Interviewer: The target is a DUF6869 domain-containing protein from Pseudomonadota, possibly a single domain of it: MTEQDFHAWATAYIEAQSQADHINEKHPMWWPIGKFFDLQREHPEDCWRAILAVLDLQPSEKVLGMLAAGPLEDLIEDHGEQFIERIEIEARRRSDFRSLLRGVWKSSTLEIWARVERACEAAT

The starting nanobody, numbered sequentially, is: QVQLQESGGGLVQAGGSLRLSCAASGSSVSDYYSTWYRQAPGKQREWVATMGRDGTTNYASSVEGRFTLSRDNAKNTVYLQMNSLKPEDTAVYYCNLARGYDSYWGQGTQVTVSS

Modelled complex:
């Protein structure tokens, strides 16, 4: 996927989550939400890039909550070992990423989750 | 491989109309979500409207009631009918077909609305 693709996905995701709390598979704006479900198992790198692309657009707290409790939490649950070091790096570098990460519910292994919690508490 | 060709842009006075076309080859447009985006100079690309695979549509609030998506499956083409055009609608308009991992873009067509 190109930078143009990630920006388009992120823009559409924000619009979808801003319009209503409950967009189902029959709504034309389901596609950016459903794309995370479609890709998370076999294309977690694209999901990571899309999460960052959404964050870069500085969305509302409502959208950040959905991003954290959905795509980011799923990434940590299913691919935590692959991404935990990057999560720690981003949390040290970006206060907006730390805030997003605080919206993730307890998930993954005890070891991975302990590292997520420490990353959320990183010094400013 | 899917290829998209946008057309129908141009210069028009405020209150006028244009119809943009996005002609596809290599796959059926009805297999994808069809989206129009636009980008004004110095701005980020913004979402305009999406048609689902079943033909249902959704629009940005700034264009709702003025713009209409349609599809002609026999011509394998998606249309954006733009009525009551405003100077704020001036942008390059891009067609996107997307489904799952697949995403295809046209080259864009310029729309300029003079006051």
């Amino acid at each position: 996927m190109t930078e143009q693709d990630f920006h388009a996905w992120a823009t559409a995701y924000i619009e979808a989550q801003s319009q209503a709390d409950h967009i189902n598979e029959k709504h034309p704006m389901w596609w950016p939400i459903g794309k995370f479900f479609d890709l998370q198992r076999e294309h977690p790198e694209d999901c990571w890039r899309a999460i960052l692309a959404v964050l870069d657009l500085q969305p509302s707290e409502k959208v950040l909550g959905m991003l954290a409790a959905g795509p980011l939490e799923d990434l940590i649950e299913d691919h935590g070992e692959q991404f935990i070091e990057r999560i720690e790096i981003e949390a040290r570098r970006r206060s907006d990423f730390r805030s997003l990460l605080r919206g993730v519910w307890k998930s993954s292994t005890l070891e991975i989750w302990a590292r997520v919690e420490r990353a959320c508490e990183a010094a400013t | 491989q899917v290829q998209l060709q946008e057309s129908g842009g141009g210069l028009v006075q405020a209150g006028g109309s244009l119809r943009l076309s996005c002609a596809a080859s290599g796959s059926s447009v009805s297999d994808y979500y069809s989206t129009w985006y636009r980008q004004a100079p110095g701005k980020q690309r913004e979402w305009v409207a999406t048609m689902g695979r079943d033909g249902t549509t959704n629009y940005a609030s700034s264009v709702e009631g003025r713009f209409t998506l349609s599809r002609d499956n026999a011509k394998n083409t998606v249309y954006l009918q733009m009525n009551s055009l405003k100077p704020e609608d001036t942008a390059v308009y891009y067609c996107n077909l997307a489904r799952g991992y697949d995403s295809y873009w046209g080259q864009g067509t310029q729309v300029t609305v003079s006051s």

Designer: All structures here are predicted, and every verdict on binding is computed from their interfaces rather than measured.

Interviewer: In the binder's CDR2, G52 grazes the target's P28. What does G52L do?

Designer: The variant ranks far worse, and no reliable complex emerges. There may be too little room for leucine beside that target loop.

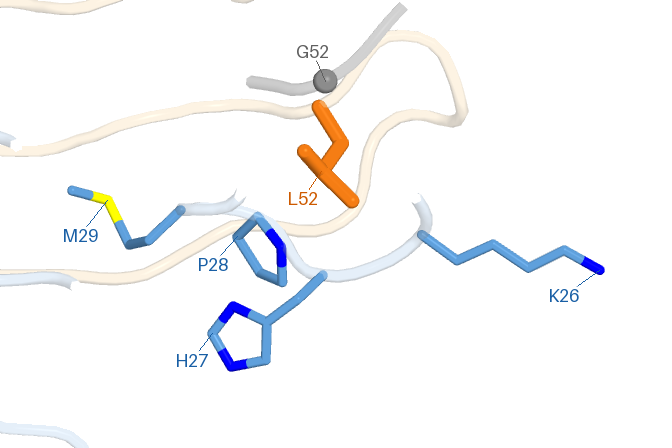
G52L beside target K26, H27, P28 and M29, with the old side chain gray, the new one orange and target residues blue. Dashes in these pictures mark polar contacts in a single prediction; the discussion ignores those that don't recur across predictions.

Interviewer: And G52S/T57M? Both original residues only brush the target's P28.

Designer: Predicted binding is greatly reduced, with the binder's placement uncertain. The two mutations' effects can't be separated.

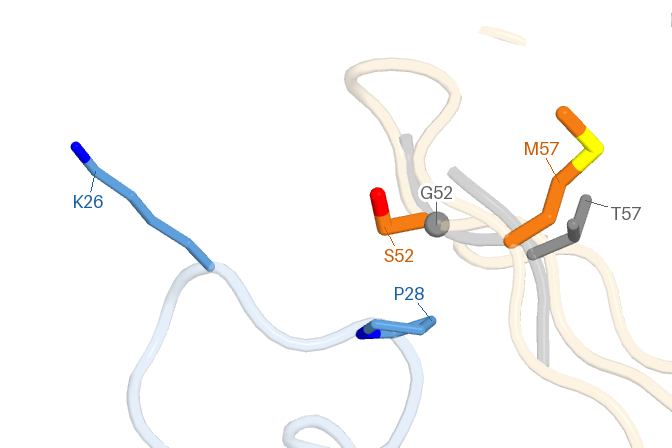
G52S/T57M near target K26 and P28.

Interviewer: Y33 in CDR1 rests against the target's P28 and W31. What about Y33V?

Designer: It ranks far worse and yields no dependable model. Valine probably can't replace the broad surface that tyrosine offers those rings.

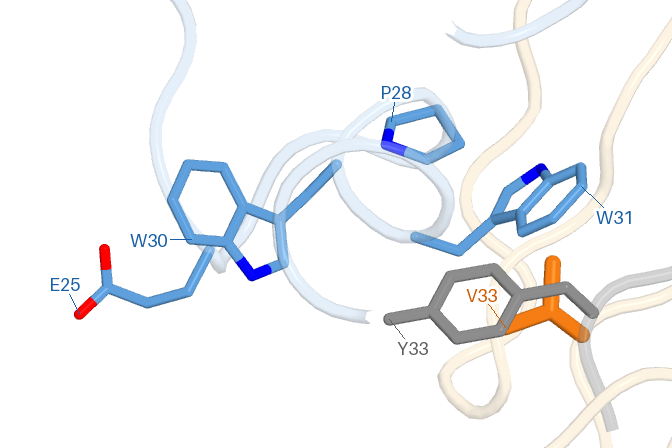
Y33V with target E25, P28, W30 and W31.

Interviewer: In CDR3, G100 hydrogen-bonds through its backbone to the target's K35. How does G100Q fare?

Designer: It is predicted to bind far more weakly. Without a trustworthy structure, the cause is unclear.

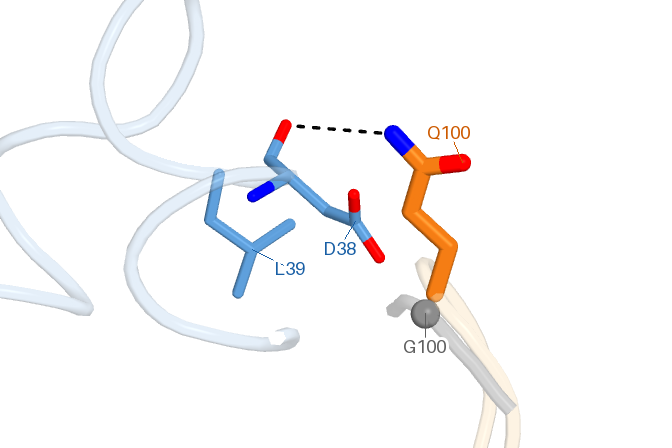
G100Q near target D38 and L39.

Interviewer: G52F/Y59H alters CDR2 residues that lightly touch the target's P28 and Q19, respectively. What happens?

Designer: The variant ranks far worse, with no settled binding mode. Phenylalanine might crowd the loop, as suspected for leucine, but Y59H could also contribute.

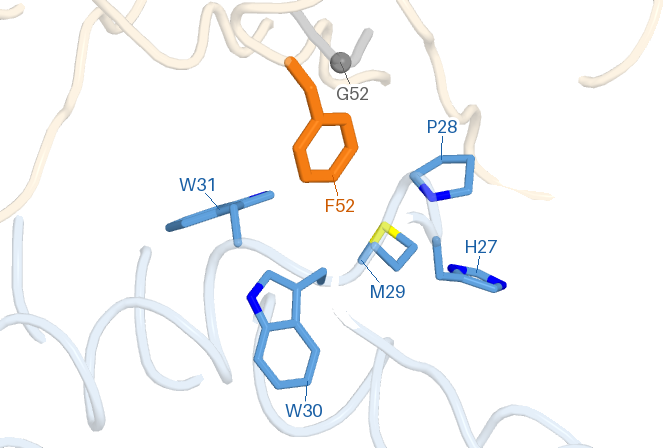
G52F beside the target stretch from H27 to W31.

Interviewer: What about Y33R/G100A, changing the ring against target P28 and W31 and the glycine bonded to target K35?

Designer: Predicted binding falls sharply, and the complex is uncertain. Losing the aromatic ring is a plausible cause, though neither mutation is isolated.

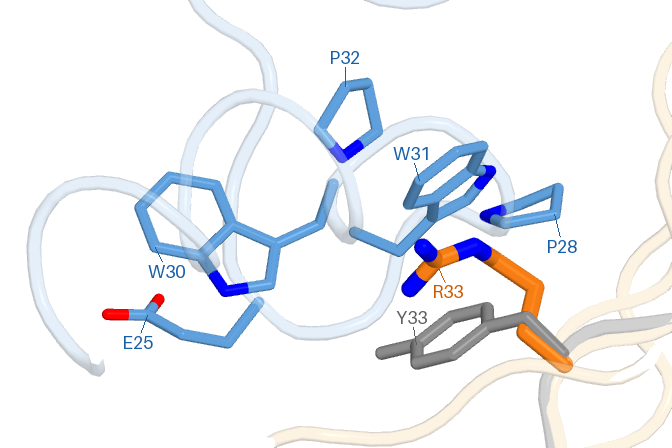
Y33R, laid onto the reference's pose, near target P28, W30 and W31.

Interviewer: And G100R, at that same backbone link to the target's K35?

Designer: It ranks far worse, with no credible placement. The target's acidic D38 is nearby, but an opposite charge is apparently not enough.

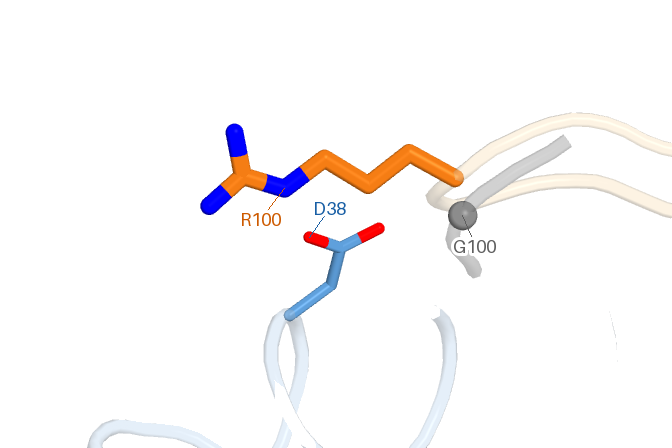
G100R near target D38.

Interviewer: In CDR2, T56 lies against target P28, while N58 hydrogen-bonds to target Q19 and contacts H27, P28 and M29. What does T56G/N58A do?

Designer: Predicted binding is improved, and this becomes the reference. G56 only skims P28, and A58 keeps just the M29 contact. Smaller side chains may let CDR2 settle more comfortably against the loop, though the contacts don't explain the gain or single out either mutation.

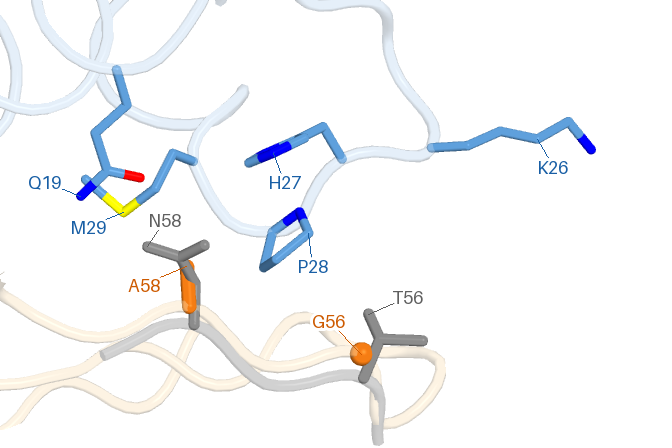
T56G/N58A with target Q19, H27, P28 and M29.

Interviewer: On this reference, G100 still bonds to the target's K35. How does G100Q do here?

Designer: It ranks worse. Q100 keeps the backbone bond and reaches target D38, but the binder's Y101 loses its contact with target M1 and a hydrogen bond it makes to target D46 in the reference. Disturbing that neighbor may cost more than glutamine adds.

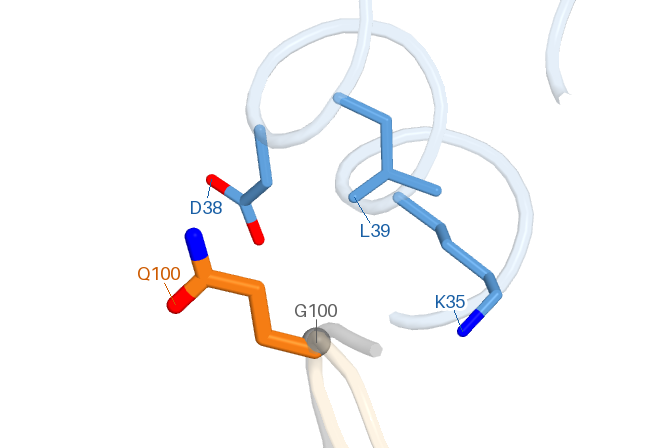
G100Q with target K35, D38 and L39.

Interviewer: And G100K, replacing the same K35-bonded glycine?

Designer: This one is predicted to bind much more weakly. Lysine also retains the bond and meets target D38, while Y101 loses the same contacts. Those changes don't explain the larger drop, though positive charge beside the target's K35 might be unfavorable.

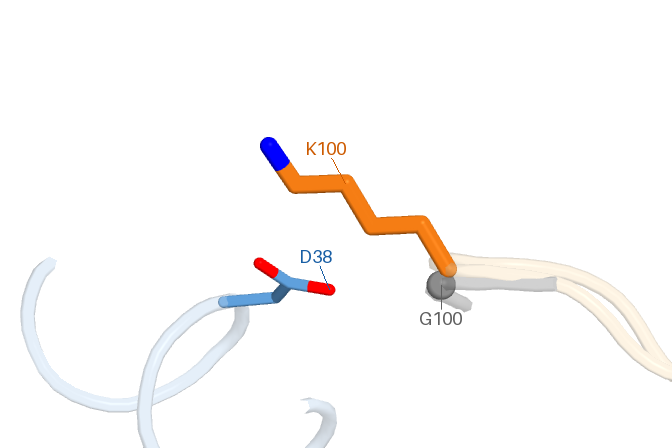
G100K near target D38.

Interviewer: In CDR3, Y101 contacts target M1, L39 and H43 and bonds to D46, while S103 hydrogen-bonds to target D5. What about Y101I/S103R?

Designer: It ranks far worse, and no convincing complex forms. Both hydroxyl groups disappear, so lost hydrogen bonds could be responsible, but I can't divide the blame.

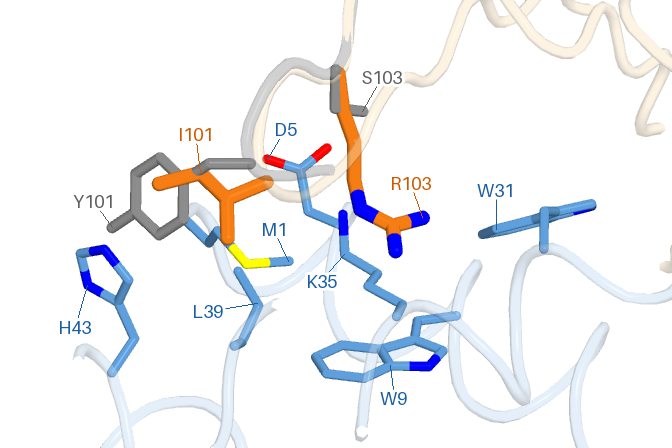
Y101I/S103R, laid onto the reference's pose, near target M1, D5, L39 and H43.

Interviewer: A58 touches target M29, and G100 has its bond to target K35. What comes of A58H/G100Y?

Designer: Predicted binding is essentially unchanged, so the reference stays. H58 hydrogen-bonds to target E15 and Q19 and contacts H27 and M29. Y100 gives up the backbone bond but lies along target W31, G34, K35 and D38, while Y101 trades M1 and D46 for D38. Gains and losses may cancel, and evidently position 100 can hold a large residue in this combination.

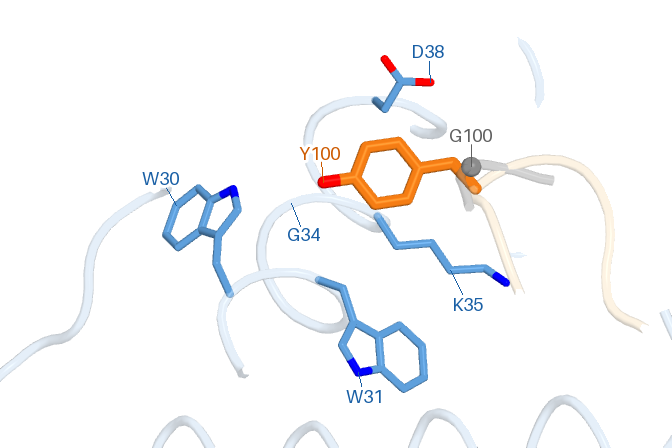
G100Y with target W31, G34, K35 and D38.

Interviewer: T35 in CDR1 just reaches the target's W31. Does T35M change anything?

Designer: Predicted binding is reduced. Methionine makes fuller contact with W31, so the contacts don't account for the loss. Its long side chain may fit awkwardly.

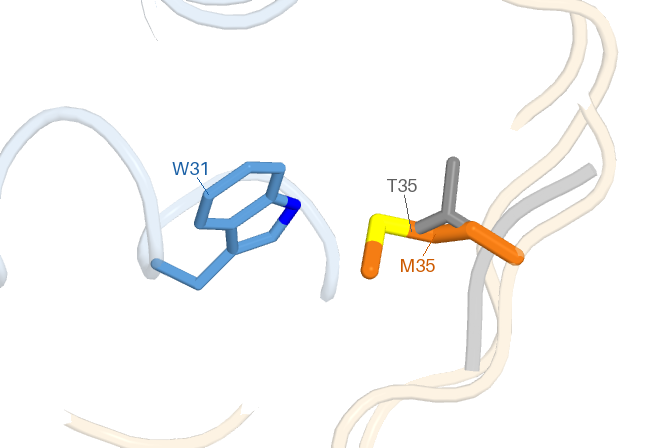
T35M beside target W31.

Interviewer: How about Y33L/G100Q, at the residues meeting target P28 and W31 and target K35, respectively?

Designer: It ranks far worse, without a reliable structure. G100Q alone costs less on this reference, which suggests that leucine is a poor substitute for the ring at 33.

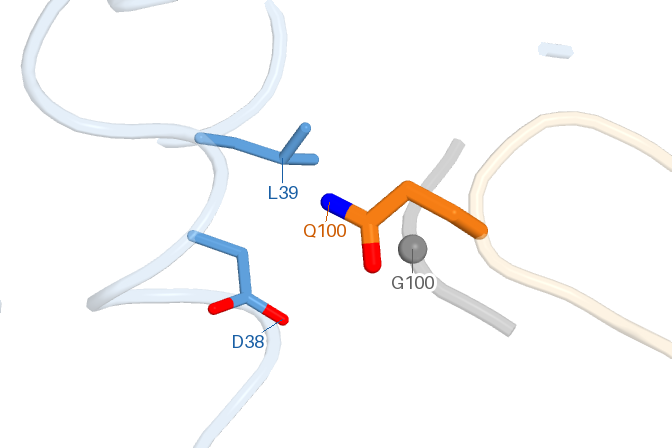
G100Q near target D38 and L39.

Interviewer: What does Y101L do to the site where tyrosine meets target M1, L39, H43 and D46?

Designer: It is predicted to bind more weakly. Leucine keeps L39 and H43 and adds target D38 and E42, but loses M1 and D46. The binder's G100 and S103 also lose their hydrogen bonds, while framework W47 gains contacts with target T11 and A12. Tyrosine's reach and hydroxyl probably help hold CDR3 in place.

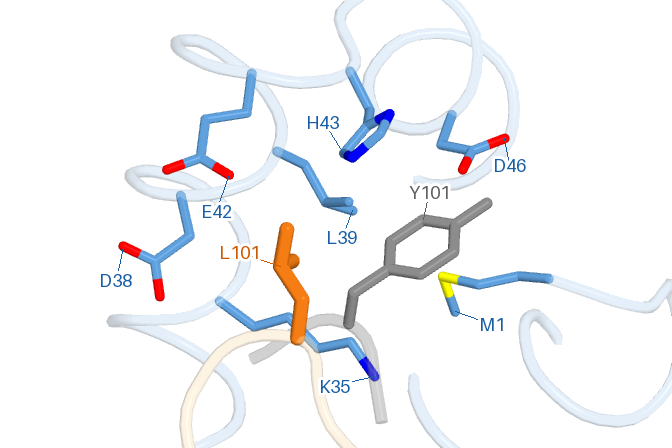
Y101L with target M1, D38, L39, E42, H43 and D46.

Interviewer: G52 and T57 still sit at the fringe of target P28. What about G52S/T57Y?

Designer: The pair ranks worse. S52 now presses on P28, while Y57 remains marginal. A tight space at 52 would fit every substitution there, although this variant doesn't isolate serine.

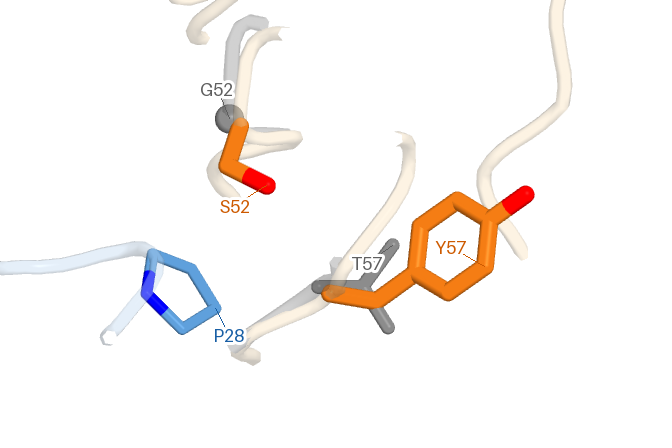
G52S/T57Y beside target P28.

Interviewer: G56 skims target P28, and A98 in CDR3 has no consistent target contact. How does G56T/A98Y fare?

Designer: Predicted binding is reduced. T56 regains P28, and Y98 meets target W31 and K35, but A58 leaves target M29 and G100 loses its bond to K35. Added bulk at either site may shift the binder.

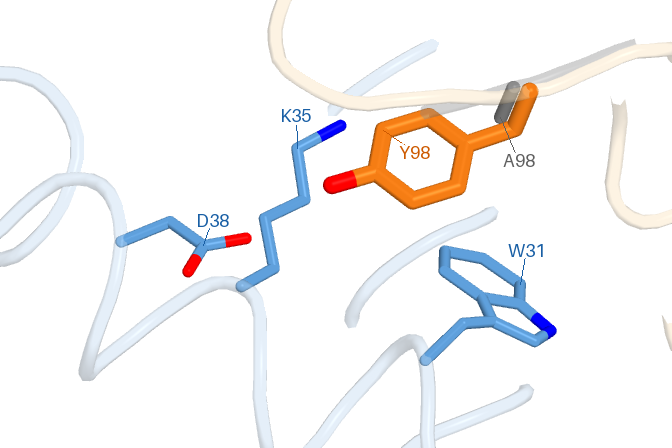
A98Y with target W31, K35 and D38.

Interviewer: And A98V, at that alanine with no lasting target contact?

Designer: It is predicted to bind more tightly and becomes the reference. Valine reaches the target's W31 while G100 keeps its bond to K35. A compact hydrophobic group likely fills space beside the tryptophan without displacing CDR3.

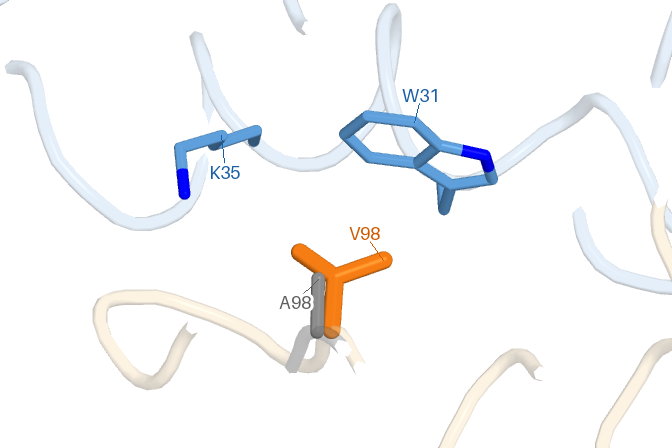
A98V near target W31 and K35.

Interviewer: Which design is best overall?

Designer: T56G/N58A/A98V, which ranks far better than the start and has a confidently predicted interface: QVQLQESGGGLVQAGGSLRLSCAASGSSVSDYYSTWYRQAPGKQREWVATMGRDGGTAYASSVEGRFTLSRDNAKNTVYLQMNSLKPEDTAVYYCNLVRGYDSYWGQGTQVTVSS

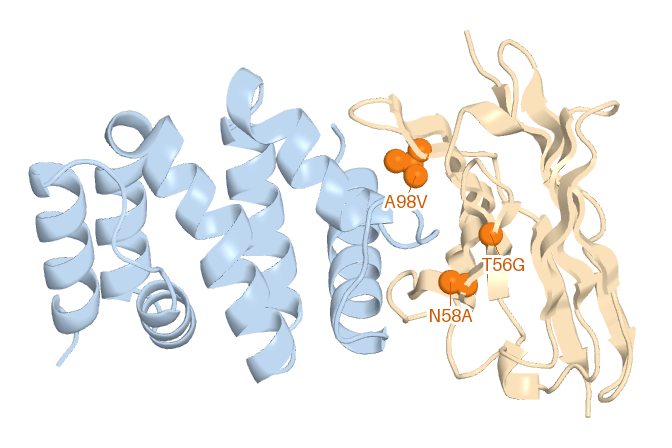
The final complex, with the target pale blue, the binder pale orange and side chains that differ from the start as orange spheres.

Interviewer: What does this target want from a binder?

Designer: The predictions favor close-fitting cover for its P28, M29 and W31. On the binder, that means tyrosine at 33, a compact hydrophobic residue such as valine at 98, T50 against the target loop, glycine at 52, and the small pair G56 and A58.

In CDR3, they favor G100 with its backbone bond to target K35, Y101 spanning target M1, L39, H43 and D46, and S103 bonding to target D5. The framework carries much of the remaining modelled interface, though it goes unmutated: Y37, Q44, R45 and W105 meet the target helix at Q4, D5, H7 and A8, and W47 covers E15, Q19 and M29. Beside it, the backbone of CDR2's Y59 bonds to target Q19.

The predictions argue against replacing the tyrosines at 33 and 101, adding bulk at 52, methionine at 35, and glutamine or a positive charge at 100. Extra contacts often fail to improve predicted binding, particularly when they come at the expense of existing ones.